# Side-chain preferences of a minibinder against a DUF1877 protein

A tryptophan in a surface loop is the most distinctive residue of this site on a DUF1877 domain-containing protein from *Actinomadura*. Nearby lie a valine, a proline, a second tryptophan and several acidic side chains. All structures and binding effects described here are computational predictions, with no experimental measurement behind them.

Target sequence: MLLARVAPAVLGECGRSVAVLDRLCSFEALAASEYLDLDWAGGGIVHVCEVLGAGAVRGLLDGGEEVNLAYRDRPDGVVEPPRAVAAEDVARCAAQLEGIGPEGLPAALPSDPDAAGTLLGEPYASMEGHPLDYMAAHFTALRRFCRVAAERRLAVVTWWD

Starting minibinder, 63 residues: MTIWERLEILLERRAPGRNPFLGVTDDPEYPYYLEFEEEGEEVVYYFKSLYDLYKFVKKKFRR

This is the structural model for those sequences.
Amino acid sequence: MLLARVAPAVLGECGRSVAVLDRLCSFEALAASEYLDLDWAGGGIVHVCEVLGAGAVRGLLDGGEEVNLAYRDRPDGVVEPPRAVAAEDVARCAAQLEGIGPEGLPAALPSDPDAAGTLLGEPYASMEGHPLDYMAAHFTALRRFCRVAAERRLAVVTWWD
Amino acid sequence: MTIWERLEILLERRAPGRNPFLGVTDDPEYPYYLEFEEEGEEVVYYFKSLYDLYKFVKKKFRR
Repeated sequence: MLLARVAPAVLGECGRSVAVLDRLCSFEALAASEYLDLDWAGGGIVHVCEVLGAGAVRGLLDGGEEVNLAYRDRPDGVVEPPRAVAAEDVARCAAQLEGIGPEGLPAALPSDPDAAGTLLGEPYASMEGHPLDYMAAHFTALRRFCRVAAERRLAVVTWWD
Repeated sequence: MTIWERLEILLERRAPGRNPFLGVTDDPEYPYYLEFEEEGEEVVYYFKSLYDLYKFVKKKFRR
């Protein structure tokens, strides 16, 4: 899963132009620091955050509205169409993420690595060690990404490339 | 959507001219394979997980 934090005006341009949206999703519209690659960590992060009282994270990663329906027709397009979450919802998600220290993550999963992997499913079930070893760096990156987005009043676009 | 479903879409969009085939083996160490044409030859790669296969496809068949 890929994320881009964008100004609301840029999101509006993406909604009106397939070409502008395609440049965004091709890493051509923004500086590299405005993008985040969560890889496959999103599902585990949503689960852990819901257990820990940060349920807005599901709205960020699994929610949102499709940015431009015409983008589905691109032959070399993304695996899943881009969706957007408005700046006010991003700010709510960021505030909830700030309430979770990295030391709190273990409490959200079974301590047994095989039980945690079975609970979360693939790709976690195929990983060596505890799923938290895979997720911890991605969680920290997401928390920082959302904090900067909230401070700058940005929306977030998510897609599968 | 599952890793397998995303892999099927990804291969269809990025490698249709390579005749890709995604499959399973009876080898418990390498249960998955990807077969495709490269430079006029059929090549086969084996993977320990769908995650490893997915990472390979994203690197091999960039947008």

Substitutions always refer to the binder. Each trial is compared with the parent, the best design up to that point.

## Trial 1

Met1→Glu + Leu10→Val + Ser49→His is predicted to impair binding severely. In the parent, Met1 lies against target Glu80, Leu10 in the first helix meets target Val79, and Ser49 only grazes target Ser126. The variant cannot be placed reliably. Charge repulsion at position 1 and shorter reach at position 10 are plausible but inseparable causes.

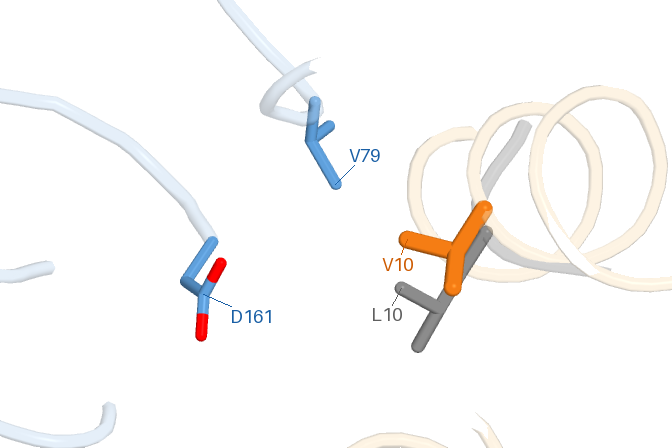
Binder Leu10→Val with target Val79 and Asp161; in the close-ups, old side chains are gray, new ones orange and target residues blue. Only one of the repeated predictions is pictured each time, with dashes for its possible hydrogen bonds; only those that persist from model to model count as bonds in the text.

## Trial 2

Met1→Leu + Tyr54→Gln + Lys55→Gln is far inferior by the score and yields no dependable model of the complex. The parent's second helix sets Tyr54 against target Trp40 and pairs Lys55 with target Asp39. Glutamine supplies neither ring nor charge, though no single substitution can be blamed.

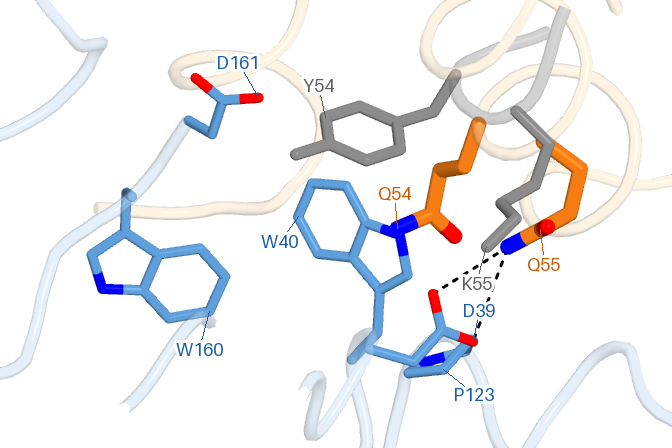
Tyr54→Gln + Lys55→Gln with target Asp39, Trp40, Pro123, Trp160 and Asp161.

## Trial 3

With Arg63→Leu, the design is predicted to bind much more weakly, and its position becomes uncertain. The C-terminal arginine forms salt bridges with target Asp22 and Asp161, and hydrogen bonds with target Ser26, Tyr71 and the backbone of Cys25 and Asp76. Leucine's side chain can make none of these, which suggests that the arginine anchors the tail.

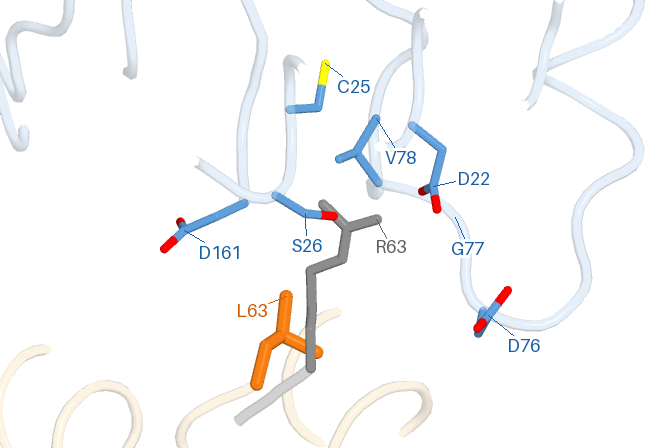
Arg63→Leu with target Asp22, Cys25, Ser26, Asp76, Gly77, Val78 and Asp161.

## Trial 4

Ile3→Met + Thr25→Ser is predicted to improve binding and becomes the parent. Like isoleucine, Met3 in the first helix touches target Trp40, Glu122 and Pro123, while binder position 25 makes no lasting contact in either form. Binder Arg63 loses its bond to the target's Asp76 backbone. The contacts leave the gain unexplained, although flexible methionine may fit this surface better.

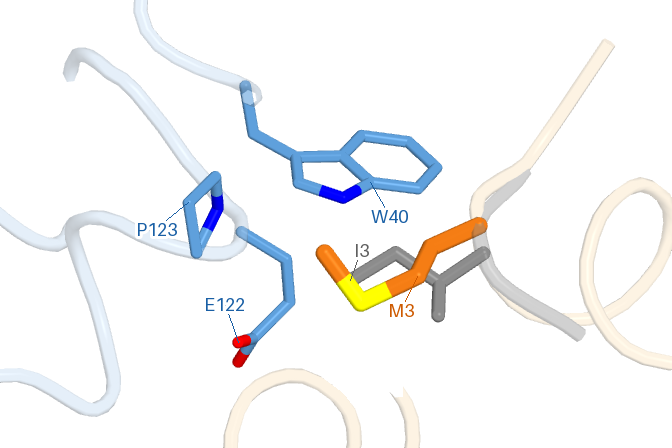
Ile3→Met with target Trp40, Glu122 and Pro123.

## Trial 5

Arg6→Ile + Tyr54→Phe + Lys55→Leu is inferior by the score. Ile6 in the first helix keeps the contacts with target Trp40, Val79 and Trp160, and Phe54 still meets Trp40. However, the salt bridges from positions 6 and 55 to target Glu80 and Asp39 disappear, as does that between binder Lys58 and target Asp161. Their combined loss may account for the decline.

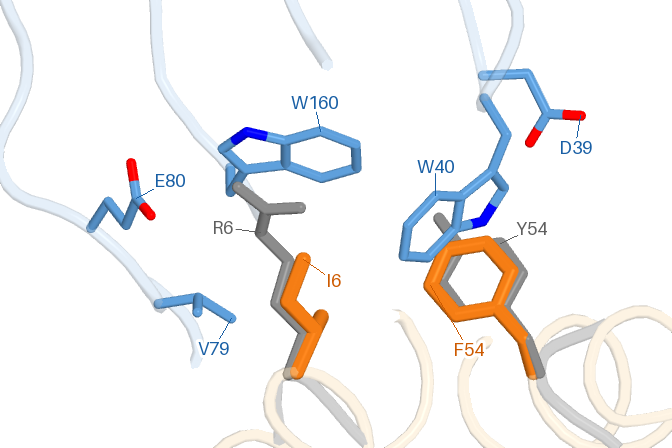
Arg6→Ile + Tyr54→Phe with target Asp39, Trp40, Val79, Glu80 and Trp160.

## Trial 6

Arg14→Lys, in the first helix, is predicted to weaken binding. Lysine keeps the salt bridge to target Asp161 and touches target Gly77, but lacks arginine's hydrogen bond to the Asp161 backbone. Binder Arg63 also parts from target Asp22. Charge alone appears insufficient: arginine's broad guanidinium group can engage side chain and backbone together.

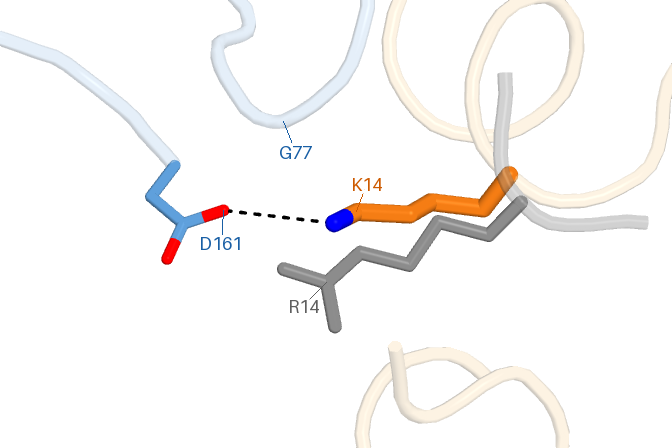
Arg14→Lys with target Gly77 and Asp161.

## Trial 7

Arg13→Lys is superior by the score and is carried forward. Arg13 rests on target Pro75 and hydrogen-bonds to the backbone of Pro75 and Val78, whereas lysine bonds to the target's Arg74 backbone. These contacts do not explain why the exchange helps here and hurts at the neighbouring position.

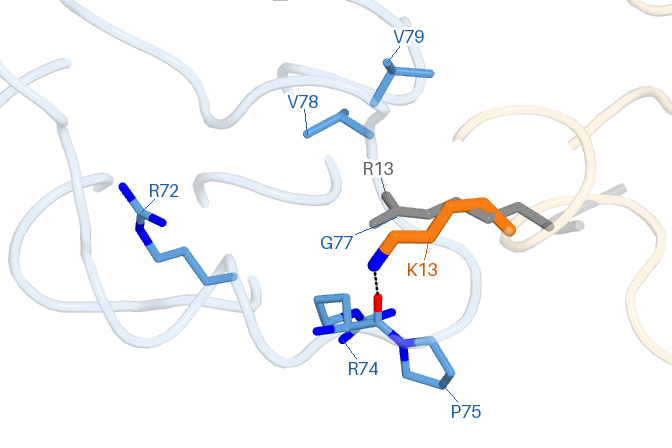
Arg13→Lys with target Arg72, Arg74, Pro75, Gly77, Val78 and Val79.

## Trial 8

The reversion Met3→Ile is predicted to impair binding sharply. Isoleucine now reaches target Trp40 but not Glu122 or Pro123, and binder Lys58 loses its bond to the target's Asp161 backbone, although binder Lys13 and Arg63 gain contacts. Made alone, this substitution supports methionine as a contributor in trial 4. Since Ile3 did reach Glu122 and Pro123 in the starting design, the reason is probably quality of fit rather than length alone.

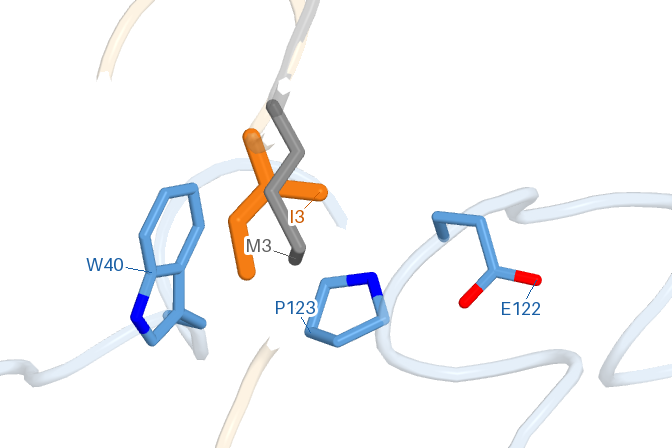
Met3→Ile with target Trp40, Glu122 and Pro123.

## Trial 9

Met1→Lys + Arg63→Leu is far inferior by the score. Lys1 adds a salt bridge to target Glu80, but Leu63 finds no stable partner, whereas this parent's arginine bonds to the target's Cys25 backbone. Binder Lys13, Lys55 and Lys58 also lose polar contacts. In light of trial 3, position 63 is the likelier cause.

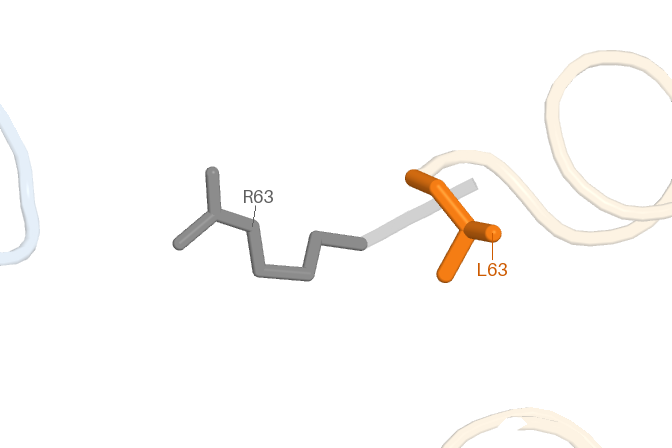
Arg63→Leu, with the old binder laid onto the new pose and no target residue near enough to draw.

## Trial 10

Much weaker binding is predicted for Arg63→Thr. The bond to target Cys25 disappears, along with the links from binder Lys13 to target Arg74 and from binder Lys55 to target Asp39. A small polar residue serves no better than leucine as an anchor, suggesting a need for length and positive charge.

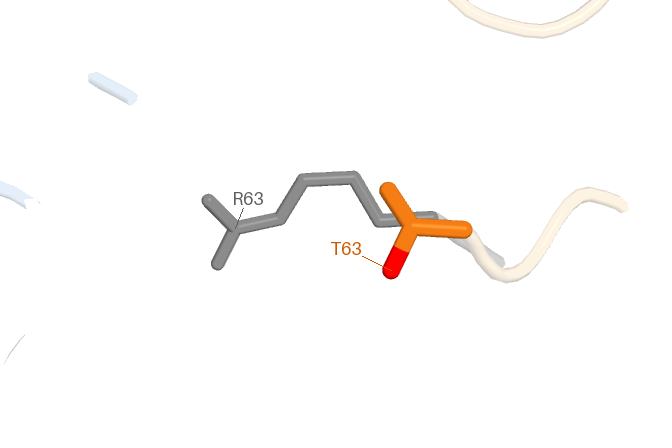
Arg63→Thr, with the old binder laid onto the new pose and no target residue near enough to draw.

## Trial 11

Met3→Leu + Ile9→Arg is predicted to impair binding greatly, and no trustworthy arrangement emerges. It puts a branched side chain where methionine meets target Trp40, Glu122 and Pro123, and a charge where Ile9, in the first helix, meets target Val79. Either could disturb the nonpolar packing.

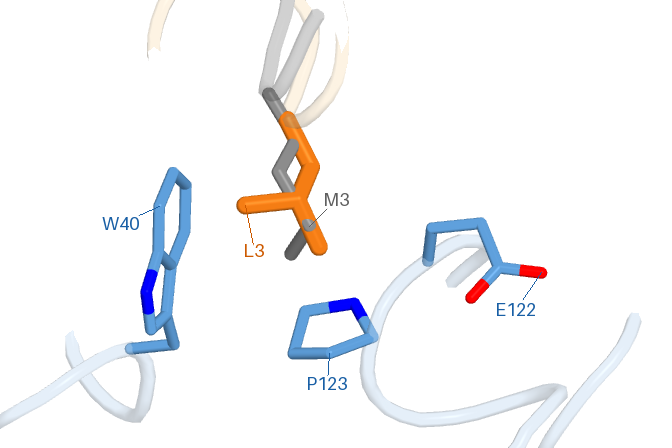
Met3→Leu with target Trp40, Glu122 and Pro123.

## Trial 12

Tyr51→Lys + Arg63→Trp is far inferior by the score, and the binder adopts a different pose. The parent's Tyr51, in the second helix, hydrogen-bonds to target Asp39 and lies against Trp40 and Pro123. The two positions roughly trade places: Lys51 reaches target Asp22, Ser26 and Asp76, unfavourably close to Arg74, while Trp63 settles among target Trp40, Pro123, Met127 and Tyr134. This suggests that one patch attracts a cation and the other a ring.

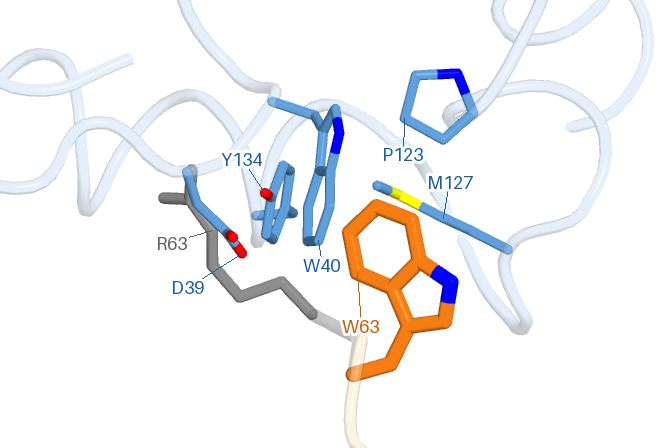
Arg63→Trp with target Asp39, Trp40, Pro123, Met127 and Tyr134, the old binder laid onto the new pose.

## Trial 13

With Arg6→Phe, the design is predicted to bind more tightly and becomes the parent. Phenylalanine gives up the salt bridge to target Glu80, keeps Trp40, Val79 and Trp160, and also touches Asp161. Binder Met1 and Lys13 gain packing on the target's Gly77–Val79 stretch, while binder Met3, Lys55 and Arg63 lose contacts. A ring probably suits this largely nonpolar hollow well enough to outweigh the lost charge.

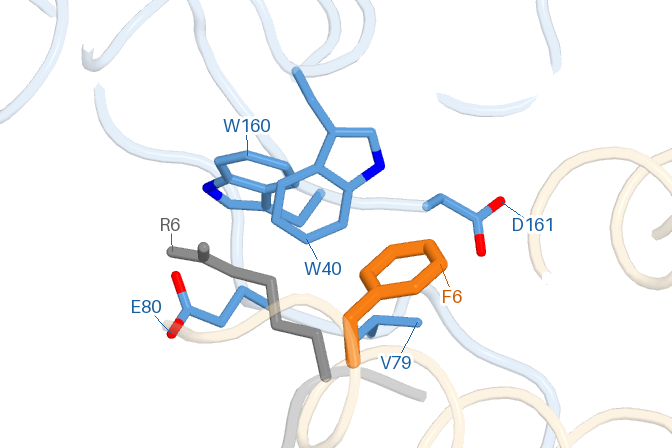
Arg6→Phe with target Trp40, Val79, Glu80, Trp160 and Asp161.

## Trial 14

A large loss of binding is predicted for Met3→Leu + Arg14→Asn + Tyr51→Phe. Leu3 retains target Trp40 but not Pro123, and Asn14 abandons target Asp76, Gly77 and Asp161. Without a hydroxyl, Phe51 leaves target Asp39 and Trp40 and lies against Pro123, Met127 and Tyr134. New salt bridges from binder Lys58 to target Asp37 and Asp39 do not compensate, and the loss cannot be apportioned.

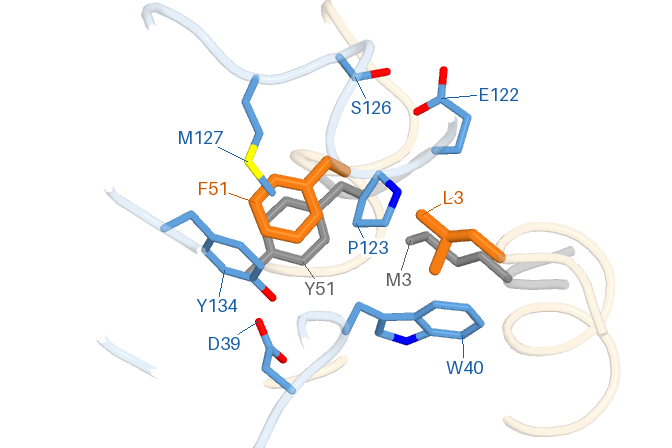
Tyr51→Phe + Met3→Leu with target Asp39, Trp40, Glu122, Pro123, Ser126, Met127 and Tyr134.

## Trial 15

Leu10→Met + Val57→Ala + Lys58→Tyr is predicted to improve binding, and all three are retained. Met10 preserves the contact with target Val79, and position 57 stays clear of the target. Tyr58, in the second helix, hydrogen-bonds to the side chain of target Asp161, where lysine bonded to its backbone. Binder Arg14 gains that backbone bond and Arg63 a salt bridge to Asp161. A better network around this aspartate may explain the gain, though no substitution is isolated.

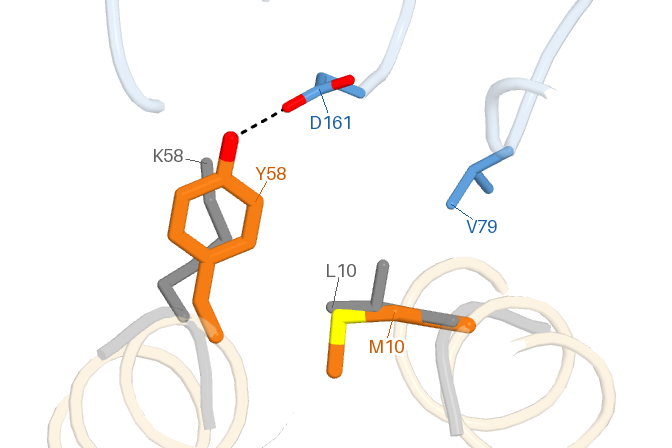
Lys58→Tyr + Leu10→Met with target Val79 and Asp161.

## Trial 16

Phe6→Trp + Arg63→Gln is inferior by the score. Trp6 touches the same target residues as phenylalanine. Neutral Gln63, however, loses the salt bridges to target Asp22 and Asp161, the hydrogen bonds to Cys25 and Ser26, and the packing against Gly77 and Val78. That is the likelier cause, leaving the effect of the larger ring unresolved.

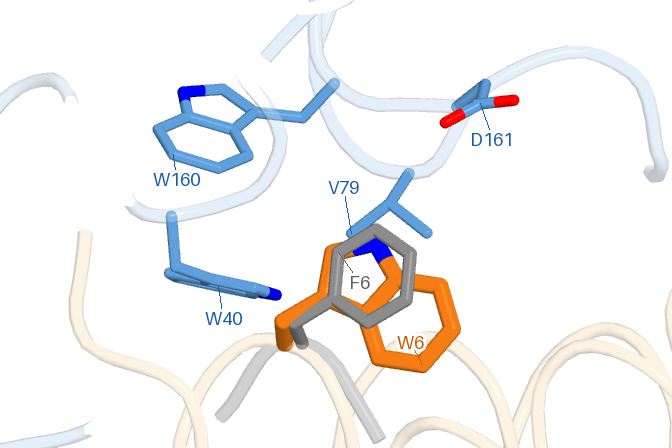
Phe6→Trp with target Trp40, Val79, Trp160 and Asp161.

## Trial 17

Tyr51→Gln is predicted to impair binding severely. Glutamine still touches target Pro123 but loses Trp40 and the hydrogen bond to Asp39. Tyrosine probably succeeds here because its rigid ring both covers nonpolar surface and holds a hydroxyl beside the aspartate.

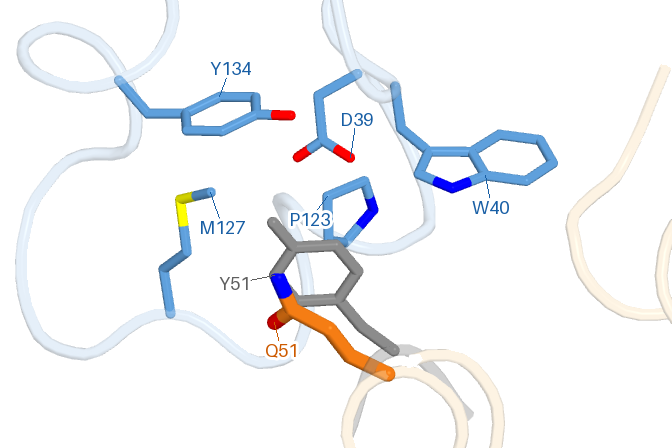
Tyr51→Gln with target Asp39, Trp40, Pro123, Met127 and Tyr134.

## Trial 18

The charge reversal Arg14→Glu is predicted to bind far more weakly. Glutamate loses target Asp161, which presumably repels it, and merely brushes Gly77. Binder Arg62 takes up a salt bridge to Asp161, but Arg63 lets go of target Asp22, Cys25 and Ser26, so the disruption extends to the tail.

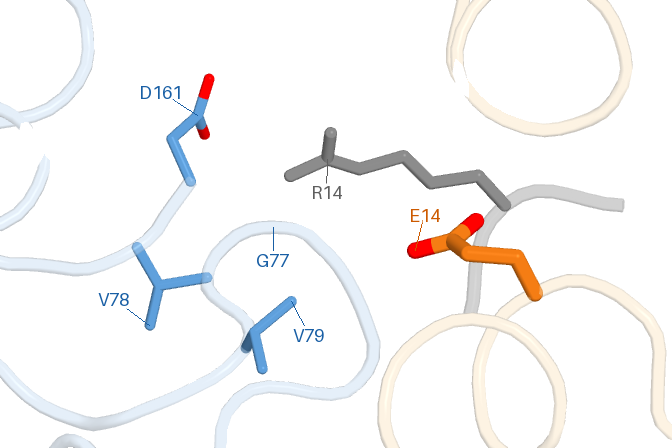
Arg14→Glu with target Gly77, Val78, Val79 and Asp161.

## Trial 19

Arg14→Ile + Tyr54→Phe is far inferior by the score, with no reliable placement. Isoleucine cannot reproduce arginine's bonds to target Asp161. Because Phe54 kept its contact with target Trp40 in trial 5, position 14 is the stronger suspect.

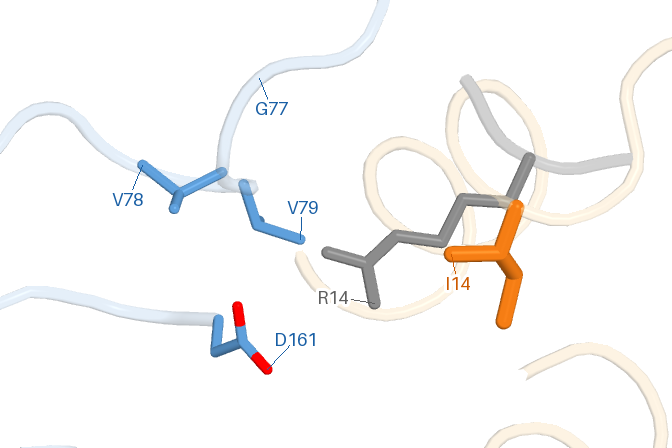
Arg14→Ile with target Gly77, Val78, Val79 and Asp161, the variant laid onto the earlier design's pose.

## What the target asks of a binder

The best design comes from trial 15. It is far superior to the start by the score and has a confidently predicted interface. It carries Ile3→Met + Arg6→Phe + Leu10→Met + Arg13→Lys + Thr25→Ser + Val57→Ala + Lys58→Tyr.

Final sequence: MTMWEFLEIMLEKRAPGRNPFLGVSDDPEYPYYLEFEEEGEEVVYYFKSLYDLYKFAYKKFRR

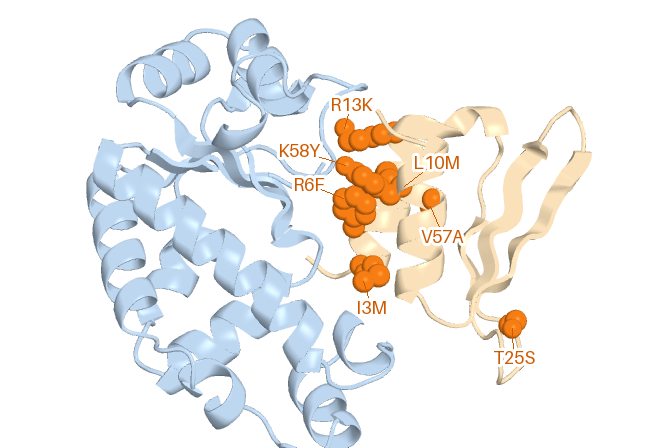
The final complex, with the target pale blue, the binder pale orange and side chains that differ from the start as orange spheres.

The predictions favor nonpolar cover for target Trp40, Val79, Pro123 and Trp160. Single substitutions support binder Met3 over isoleucine, Phe6 over arginine and Tyr51 over glutamine, with the tyrosine also bonding to target Asp39. Binder Met1, Ile9, Met10 and Tyr54 complete this surface, although their individual contributions are untested.

On the polar side, the predictions favor arginine at binder positions 14 and 63, facing target Asp161 and, for Arg63, Asp22, Cys25 and Ser26. Lysine is preferred to arginine at position 13, and Tyr58 beside target Asp161 is supported only in combination. They disfavor branched residues at position 3, loss of the tyrosine at 51, and any tested replacement of Arg14 or Arg63, even lysine at 14.